A lone arginine stands out among the alanines, prolines and acidic residues of a mostly helical site on this bacterial Dabb family protein. The binder is an antibody Fv, numbered sequentially along each chain. All structures and outcomes below come from a computational model and remain untested by experiment.

Target: MPIRHLVLLKFKPEVSAQQQAELEHAFCALQDAIADVISLEWGRNNSPEGLVKGFTHCFNLTFADDTGRARYLPHPVHQAFVAQLKPALDDVLVFDYTV

Starting design: VH: DVQLQESGPSLVKPSQTLSLTCSVTGDSISLKLLSWIRKFPGNRLEYMGYVIAVFLTFYNPSLKSRISITRDTSKNQYYLDLNSVTTEDTATYYCANAPPRYWGQGTLVTVSA VL: DIVLTQSPATLSVTPGNSVSLSCRASQSVKDFLHWYQQKSHESPRLLIKFGNEPLSGIPSRFSGSGSGTDFTLSINSVETEDFGMYFCQQFWKFPFTFGGGTKLEIK

Backbone model:
């Protein structure tokens, strides 16, 4: 049963566009580094409704099943990325569901 | 088909900097994790360090900031610099992706006076 | 650092017989243990990932088992092309580390 893993990011105001771009590229590189990530797509928030709540980025990862997600979350490459990402964030929202 | 190829000098004098290039074909390095691994005489392997998207680098503490891994995306290349080498740095040097599935062929670097 | 201890250091075998190679970790690496083969003058070749998952194209005579601290690579009916070095590698905690290797040689 495939799983969608949505990660919405709210960056701190002092994080520059260059720093954001570096973290975007590092997040995208996880797809190649961690085989359990079947697909990754992402985008910047362009919703016109005024309901964005400061979240500017969404990353949507797909795992083949619960096992894939269970390997991904503690994966040392993912954890190394999180250690770089987390200090740049004011907030993060994670929403997972089964397809 | 990702292919990796190491290049650089085969002989380096003690106290100099060992500099190697990893050329990548078949994919762009902007979205890749790349590793440097070396094999000493006697078959001991050491994971030297790795890079995520060229700006997030992680070095083995045993190399004590002697190591630098950098890249040039316009050439699709990664670089290894190892400073202040001694004869104990004599090894075959490999670049590899992650998990290390695709390895370069390796290049032997001898450190000798 | 996590130390991986491989045994035996050398294993002499007649082709057609089966062998088991051991890798023991100094602390749990969960399932994050990989097995590599390296023949003379070649680069390492990834055989088994996550303890028991063969890569596509790896002969079915290769299998892996174990988790946590104790892992085994099994080769059923060894063929002459299988002789060489075998390494385990943990990919759980940086710095990632390799075992000392087992040399598989003809008896």
């Amino acid at each position: 049963m495939p799983i969608r893993h949505l990660v919405l990011l709210k960056f701190k105001p002092e994080v520059s566009a260059q720093q954001q771009a570096e973290l975007e590229h590092a997040f995208c590189a996880l797809q190649d580094a961690i085989a359990d990530v079947i697909s990754l797509e992402w985008g910047r928030n362009n919703s016109p409704e005024g309901l964005v709540k400061g979240f500017t980025h969404c990353f949507n990862l797909t795992f083949a099943d619960d096992t894939g997600r269970a390997r991904y979350l503690p994966h040392p490459v993912h954890q190394a990325f999180v250690a770089q990402l987390k200090p740049a964030l004011d907030d993060v929202l994670v929403f997972d569901y089964t397809v | 088909d990702v292919q990796l190829q190491e290049s650089g000098p085969s002989l380096v004098k003690p106290s100099q900097t060992l500099s190697l290039t990893c050329s990548v074909t078949g994919d762009s390095i902007s979205l890749k994790l790349l590793s440097w691994i070396r094999k000493f005489p006697g078959n001991r392997l050491e994971y030297m360090g790795y890079v995520i998207a060229v700006f997030l680098t992680f070095y083995n503490p045993s190399l004590k900031s002697r190591i630098s891994i950098t890249r040039d995306t316009s050439k699709n290349q990664y670089y290894l610099d190892l400073n202040s080498v001694t004869t104990e740095d004599t090894a075959t040097y490999y670049c590899a992706n992650a998990p290390p599935r695709y390895w370069g062929q390796g290049t032997l670097v001898t450190v000798s006076a | 650092d996590i130390v991986l201890t491989q045994s035996p250091a050398t294993l002499s075998v007649t082709p057609g017989n089966s062998v088991s190679l051991s890798c023991r970790a100094s602390q749990s690496v969960k399932d994050f243990l990989h097995w590599y083969q390296q023949k003379s003058h070649e680069s390492p070749r990834l055989l088994i990932k996550f303890g028991n998952e063969p890569l596509s194209g790896i002969p079915s005579r290769f299998s892996g088992s174990g988790s946590g601290t104790d892992f085994t690579l099994s080769i059923n009916s060894v063929e002459t092309e299988d002789f060489g070095m075998y390494f385990c590698q943990q990919f759980w905690k940086f710095p990632f580390t390799f075992g000392g290797g087992t040399k598989l040689e003809i008896k």

That arginine, target Arg71, begins in a salt bridge with light-chain Glu53, flanked by light-chain Phe32 and Phe50. Each candidate is compared with the working design, the best so far.

## Candidate 1

Heavy-chain Ala98, in CDR-H3, only grazes target Ala33. What does Ala98→Gly do?

Prediction: The mutation is predicted to stabilize the complex greatly and enters the working design. Heavy-chain Gly98 and Leu33 both form backbone hydrogen bonds to target Asp32, while heavy-chain Leu31 reaches target His25 and Cys28. Some packing on target Val77 is lost. Removing the methyl group probably lets the backbone settle closer to the target.

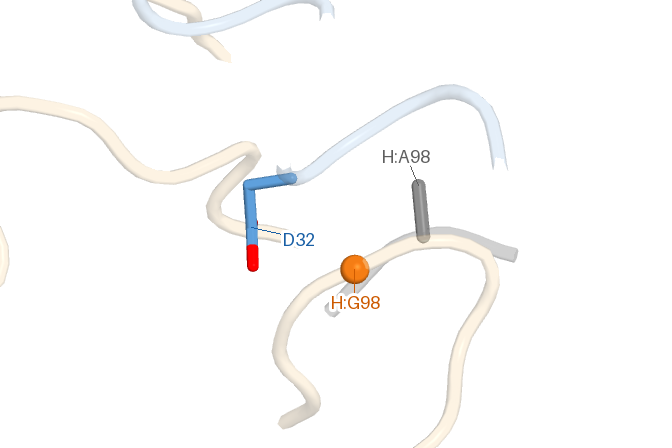
Heavy-chain Ala98→Gly beside target Asp32, with the old side chain gray, the new one orange and the target blue. Each close-up shows one of several predicted models, with close polar atoms joined by dashes; only those that persist from model to model count as bonds in the text.

## Candidate 2

Heavy-chain Leu56, in CDR-H2, rests on target Ala80 and Phe81, and heavy-chain Gly98 bonds to target Asp32. How do Leu56→Met and Gly98→Ala fare together?

Prediction: The modelled interface deteriorates sharply. The methionine meets target Phe81 and Gln84, but the restored alanine loses the hydrogen bond. Undoing the previous gain is the likely cause, though the methionine is not tested alone.

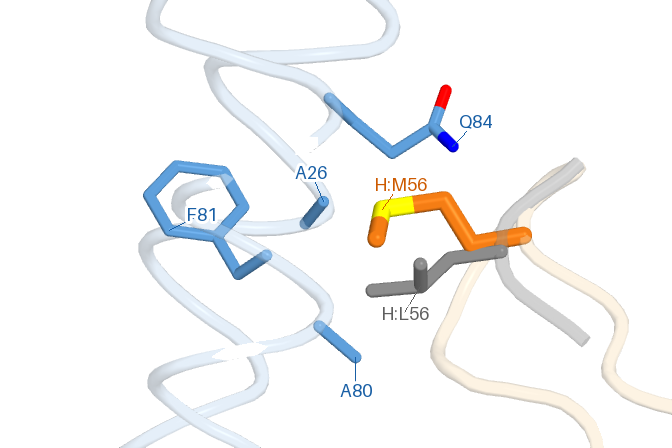
Heavy-chain Leu56→Met near target Ala26, Ala80, Phe81 and Gln84.

## Candidate 3

Heavy-chain Phe55, in CDR-H2, lies against target Glu22, Leu23, Ala26 and Gln84. What follows from Phe55→Gly?

Prediction: This candidate is far less likely to bind, by the model, which cannot place it reliably. The ring may anchor this end of the interface, and glycine both removes that surface and loosens the loop.

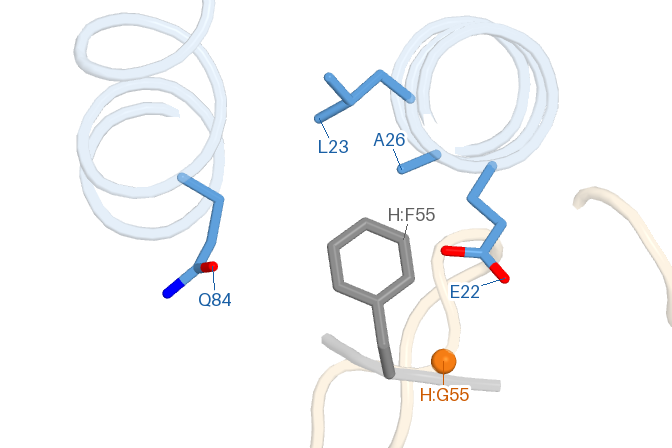
Heavy-chain Phe55→Gly, overlaid on the earlier pose, with target Glu22, Leu23, Ala26 and Gln84.

## Candidate 4

Heavy-chain Ile52 touches target Ala26, and light-chain Phe91 touches target His75. What happens with Ile52→Leu and Phe91→Ile?

Prediction: The modelled interface improves, and both mutations are carried forward. The leucine spans target Ala26, Ala29 and Val77, while the isoleucine keeps the His75 contact. Leucine branches farther from the backbone and may fit this nonpolar patch better, but neither mutation can be credited separately. Light-chain Glu53 also ends up near the like charge of target Asp36.

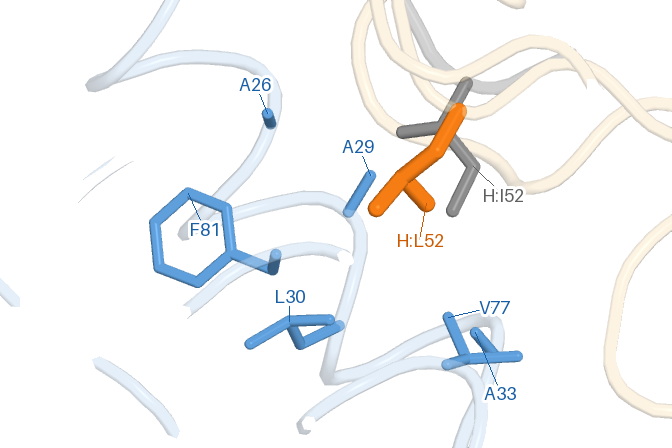
Heavy-chain Ile52→Leu among target Ala26, Ala29, Leu30, Ala33, Val77 and Phe81.

## Candidate 5

Heavy-chain Val54 has no lasting target contact, while heavy-chain Phe55 meets target Glu22, Leu23 and Gln84. What comes of Val54→Ile with Phe55→Gly?

Prediction: The pair is predicted to destabilize the complex severely, leaving no dependable pose. A slightly larger neighbor apparently cannot replace the ring.

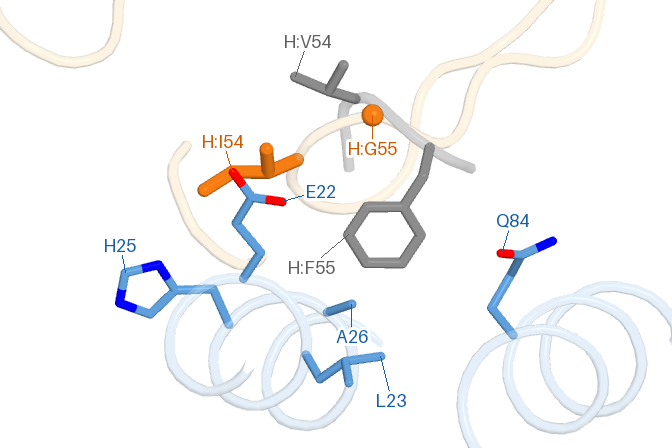
Heavy-chain Val54→Ile and Phe55→Gly, overlaid on the earlier pose, with target Glu22, Leu23, His25, Ala26 and Gln84.

## Candidate 6

With heavy-chain Leu52 now in place, how does heavy-chain Phe55→Gly fare alone, removing the ring from target Glu22, Leu23 and Gln84?

Prediction: Binding becomes much less likely, by the model, and the placement is again uncertain. The wider packing at heavy-chain position 52 does not seem to compensate.

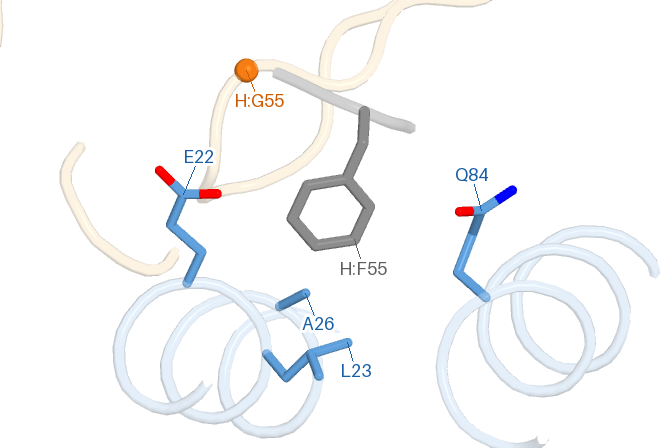
Heavy-chain Phe55→Gly, overlaid on the earlier pose, beside target Glu22, Leu23, Ala26 and Gln84.

## Candidate 7

Heavy-chain Ala53 brushes target Ala26, and heavy-chain Val54 makes no regular contact. What do Ala53→Gly and Val54→Ile do?

Prediction: Modelled stability is about the same, so the working design stands. The isoleucine reaches target Glu22 and His25, and heavy-chain Leu52 gains target Leu30 and Phe81. However, heavy-chain Phe55 leaves target Leu23 and Gln84, so gains and losses may cancel.

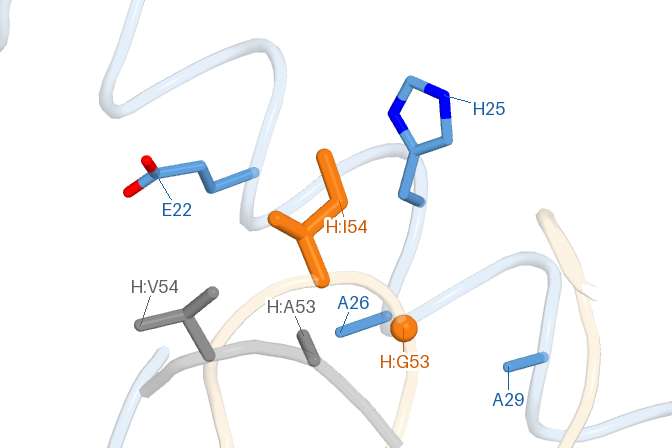
Heavy-chain Ala53→Gly and Val54→Ile, with the old binder overlaid on the new pose, near target Glu22, His25, Ala26 and Ala29.

## Candidate 8

Light-chain Lys30, in CDR-L1, has no consistent target partner. Does Lys30→Arg matter?

Prediction: The modelled interface holds level, and the mutation is not kept. The arginine only skims target Ala70 and Pro74, neither of which complements its charge. A salt bridge appears between light-chain Asp31 and target Arg71 without evident benefit.

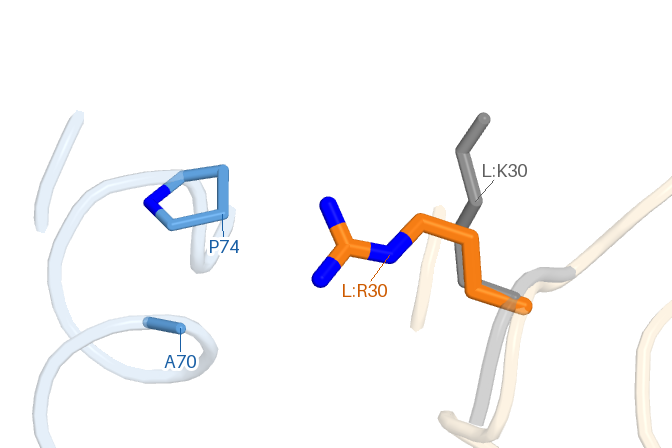
Light-chain Lys30→Arg near target Ala70 and Pro74.

## Candidate 9

Light-chain Phe32 sits against target Arg71 and His75. What is the effect of Phe32→Trp?

Prediction: The larger ring is predicted to destabilize the complex. It adds target Pro74, but light-chain Trp92 loses that same residue and light-chain Phe50 loses target Asp36. Tryptophan probably crowds its aromatic neighbors.

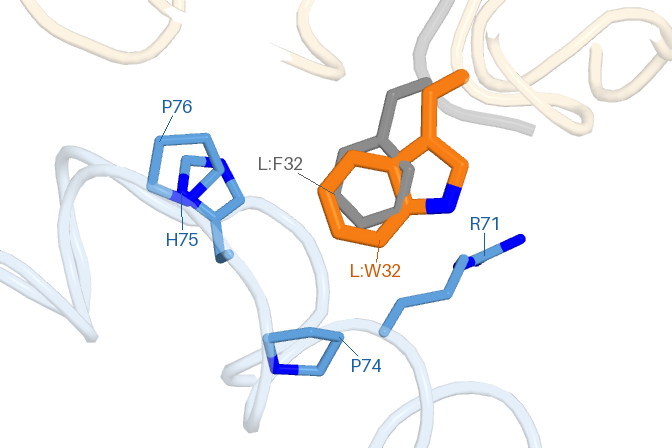
Light-chain Phe32→Trp with target Arg71, Pro74, His75 and Pro76.

## Candidate 10

Heavy-chain Phe55 covers target Glu22, Leu23 and Gln84, while light-chain Lys30 has no settled contact. How does Phe55→Gly combine with Lys30→Arg?

Prediction: The modelled interface deteriorates greatly. The glycine holds no contact, heavy-chain Leu56 loses target Ala80 and Phe81, and the arginine again skims target Ala70 and Pro74. The separate tests of each mutation point to the missing ring.

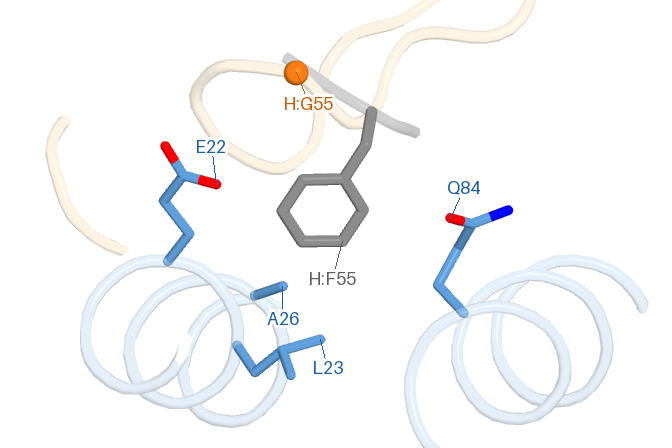
Heavy-chain Phe55→Gly with target Glu22, Leu23, Ala26 and Gln84.

## Candidate 11

Heavy-chain Leu31 leans on target His25, and heavy-chain Pro99 lightly touches target Asp32 and Ala33. What results from Leu31→Asp and Pro99→Val?

Prediction: This candidate is about as likely to bind, by the model, and is set aside. The aspartate hydrogen-bonds to target His25 and touches Cys28, while the valine grazes target Ala33. Heavy-chain Gly98 loses its bond to target Asp32, but heavy-chain Asn97 forms one, perhaps an even trade.

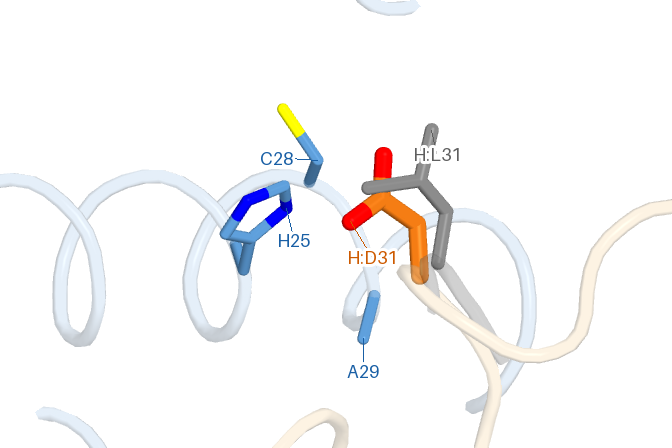
Heavy-chain Leu31→Asp near target His25, Cys28 and Ala29.

## Candidate 12

Heavy-chain Phe55 contacts target Glu22, Leu23 and Gln84, and heavy-chain Gly98 bonds to target Asp32. What about Phe55→Tyr with Gly98→Pro?

Prediction: Together they are predicted to destabilize the complex substantially. The tyrosine keeps only target Glu22, adding a backbone hydrogen bond there. Proline lacks an amide hydrogen and loses the bond to target Asp32, and heavy-chain Lys32 trades its salt bridge with that residue for a backbone hydrogen bond. Either mutation could be responsible.

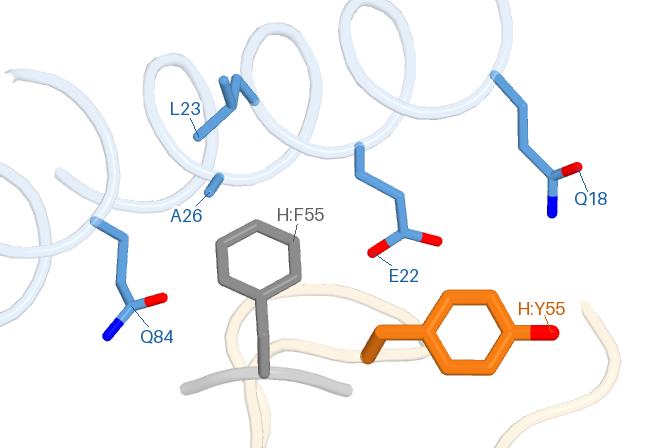
Heavy-chain Phe55→Tyr with target Gln18, Glu22, Leu23, Ala26 and Gln84.

## Candidate 13

Light-chain Phe50, in CDR-L2, contacts target Asp36 and Arg71. How does Phe50→Leu compare?

Prediction: By the model, it is less likely to bind. Leucine retains target Arg71 but misses Asp36. A flat ring probably covers more surface and suits the arginine's planar, charged end better.

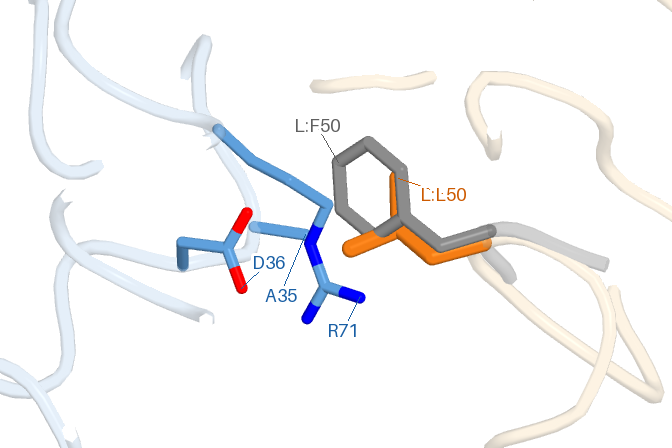
Light-chain Phe50→Leu near target Ala35, Asp36 and Arg71.

## Candidate 14

Heavy-chain Leu56 nestles against target Ala80, Phe81 and Gln84. What does Leu56→Ile change?

Prediction: The modelled interface is essentially as good as before, and leucine stays. Isoleucine gives up target Ala80 but keeps Phe81 and Gln84, suggesting that either branched shape serves.

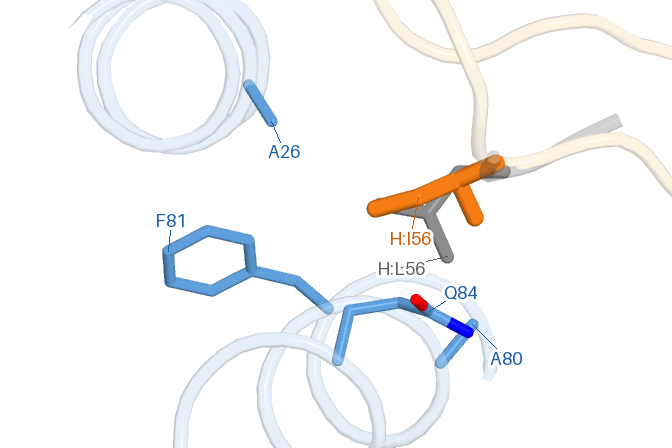
Heavy-chain Leu56→Ile with target Ala26, Ala80, Phe81 and Gln84.

## Candidate 15

Heavy-chain Leu34, in CDR-H1, makes no sustained target contact, and heavy-chain Ala53 brushes target Ala26. What follows from Leu34→Ser with Ala53→Gly?

Prediction: The pair is predicted to stabilize the complex and joins the working design. The serine still has no target partner, and the glycine skims target His25, Ala26 and Ala29. Heavy-chain Leu52 gains target Leu30 and Phe81, and heavy-chain Ser30 gains target His25, while contacts with target Ala80 and Gln84 thin out. The smaller residues may let the loops reseat. Candidate 7 gains similar leucine packing without benefit, however, so contacts do not fully explain this result.

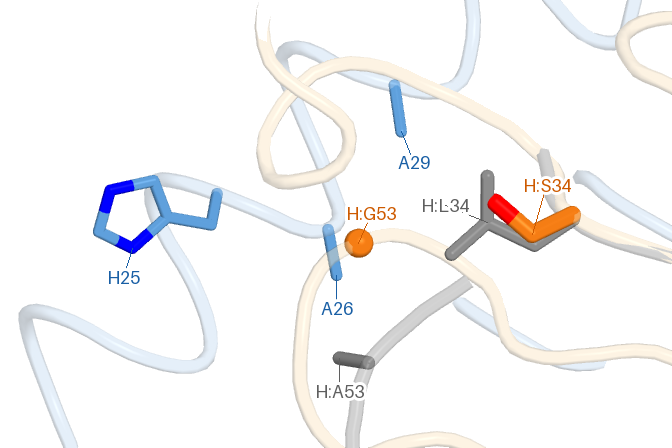
Heavy-chain Leu34→Ser and Ala53→Gly, with the old binder overlaid on the new pose, near target His25, Ala26 and Ala29.

## Candidate 16

Heavy-chain Leu56 now touches target Phe81 and Gln84. How does Leu56→Ile fare in this setting?

Prediction: Computed stability hardly moves, and the working design is retained. Isoleucine keeps the same partners and heavy-chain Phe55 regains target Gln84, again suggesting tolerance for either shape.

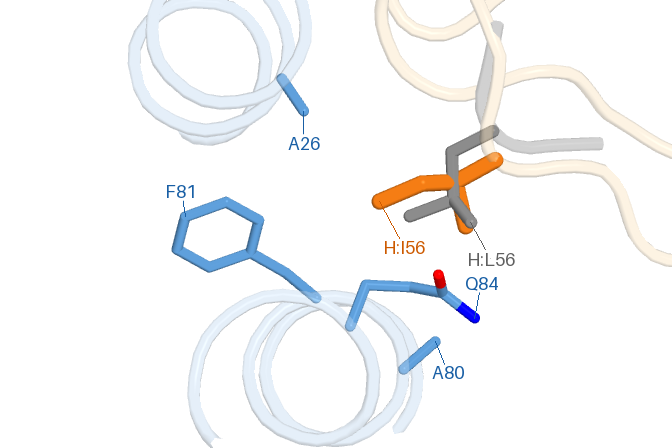
Heavy-chain Leu56→Ile beside target Ala26, Ala80, Phe81 and Gln84.

## What the target favors

The best design overall is candidate 15: VH: DVQLQESGPSLVKPSQTLSLTCSVTGDSISLKLSSWIRKFPGNRLEYMGYVLGVFLTFYNPSLKSRISITRDTSKNQYYLDLNSVTTEDTATYYCANGPPRYWGQGTLVTVSA VL: DIVLTQSPATLSVTPGNSVSLSCRASQSVKDFLHWYQQKSHESPRLLIKFGNEPLSGIPSRFSGSGSGTDFTLSINSVETEDFGMYFCQQIWKFPFTFGGGTKLEIK

It carries heavy-chain Leu34→Ser, Ile52→Leu, Ala53→Gly and Ala98→Gly, plus light-chain Phe91→Ile. The model is confident in its interface and finds it far more likely to bind than the starting design.

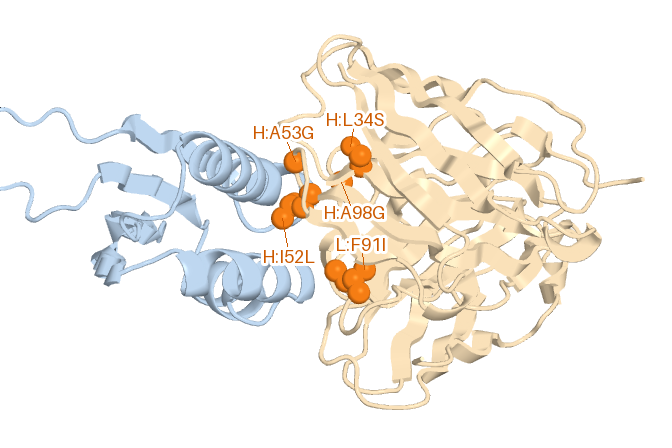
The whole final complex, with the target pale blue, the binder pale orange and side chains that differ from the start as orange spheres.

The predictions favor a close approach to target Asp32, with glycine at heavy-chain position 98, backbone hydrogen bonds from there and heavy-chain Leu33, and a salt bridge from heavy-chain Lys32. They favor phenylalanine at heavy-chain 55 against target Glu22 and Leu23, and either leucine or isoleucine at heavy-chain 56 against target Phe81 and Gln84. Heavy-chain Leu52 fills the nonpolar patch of target Ala26, Ala29, Leu30, Val77 and Phe81, though its benefit, like that of the small residues at heavy-chain 34 and 53, is seen only in combination. Around target Arg71, the model prefers phenylalanines at light-chain 32 and 50, with light-chain Asp31 and Glu53 supplying salt bridges.

The predictions disfavor glycine at heavy-chain 55, tryptophan at light-chain 32 and leucine at light-chain 50. They also argue against alanine at heavy-chain 98 and, less certainly, proline there.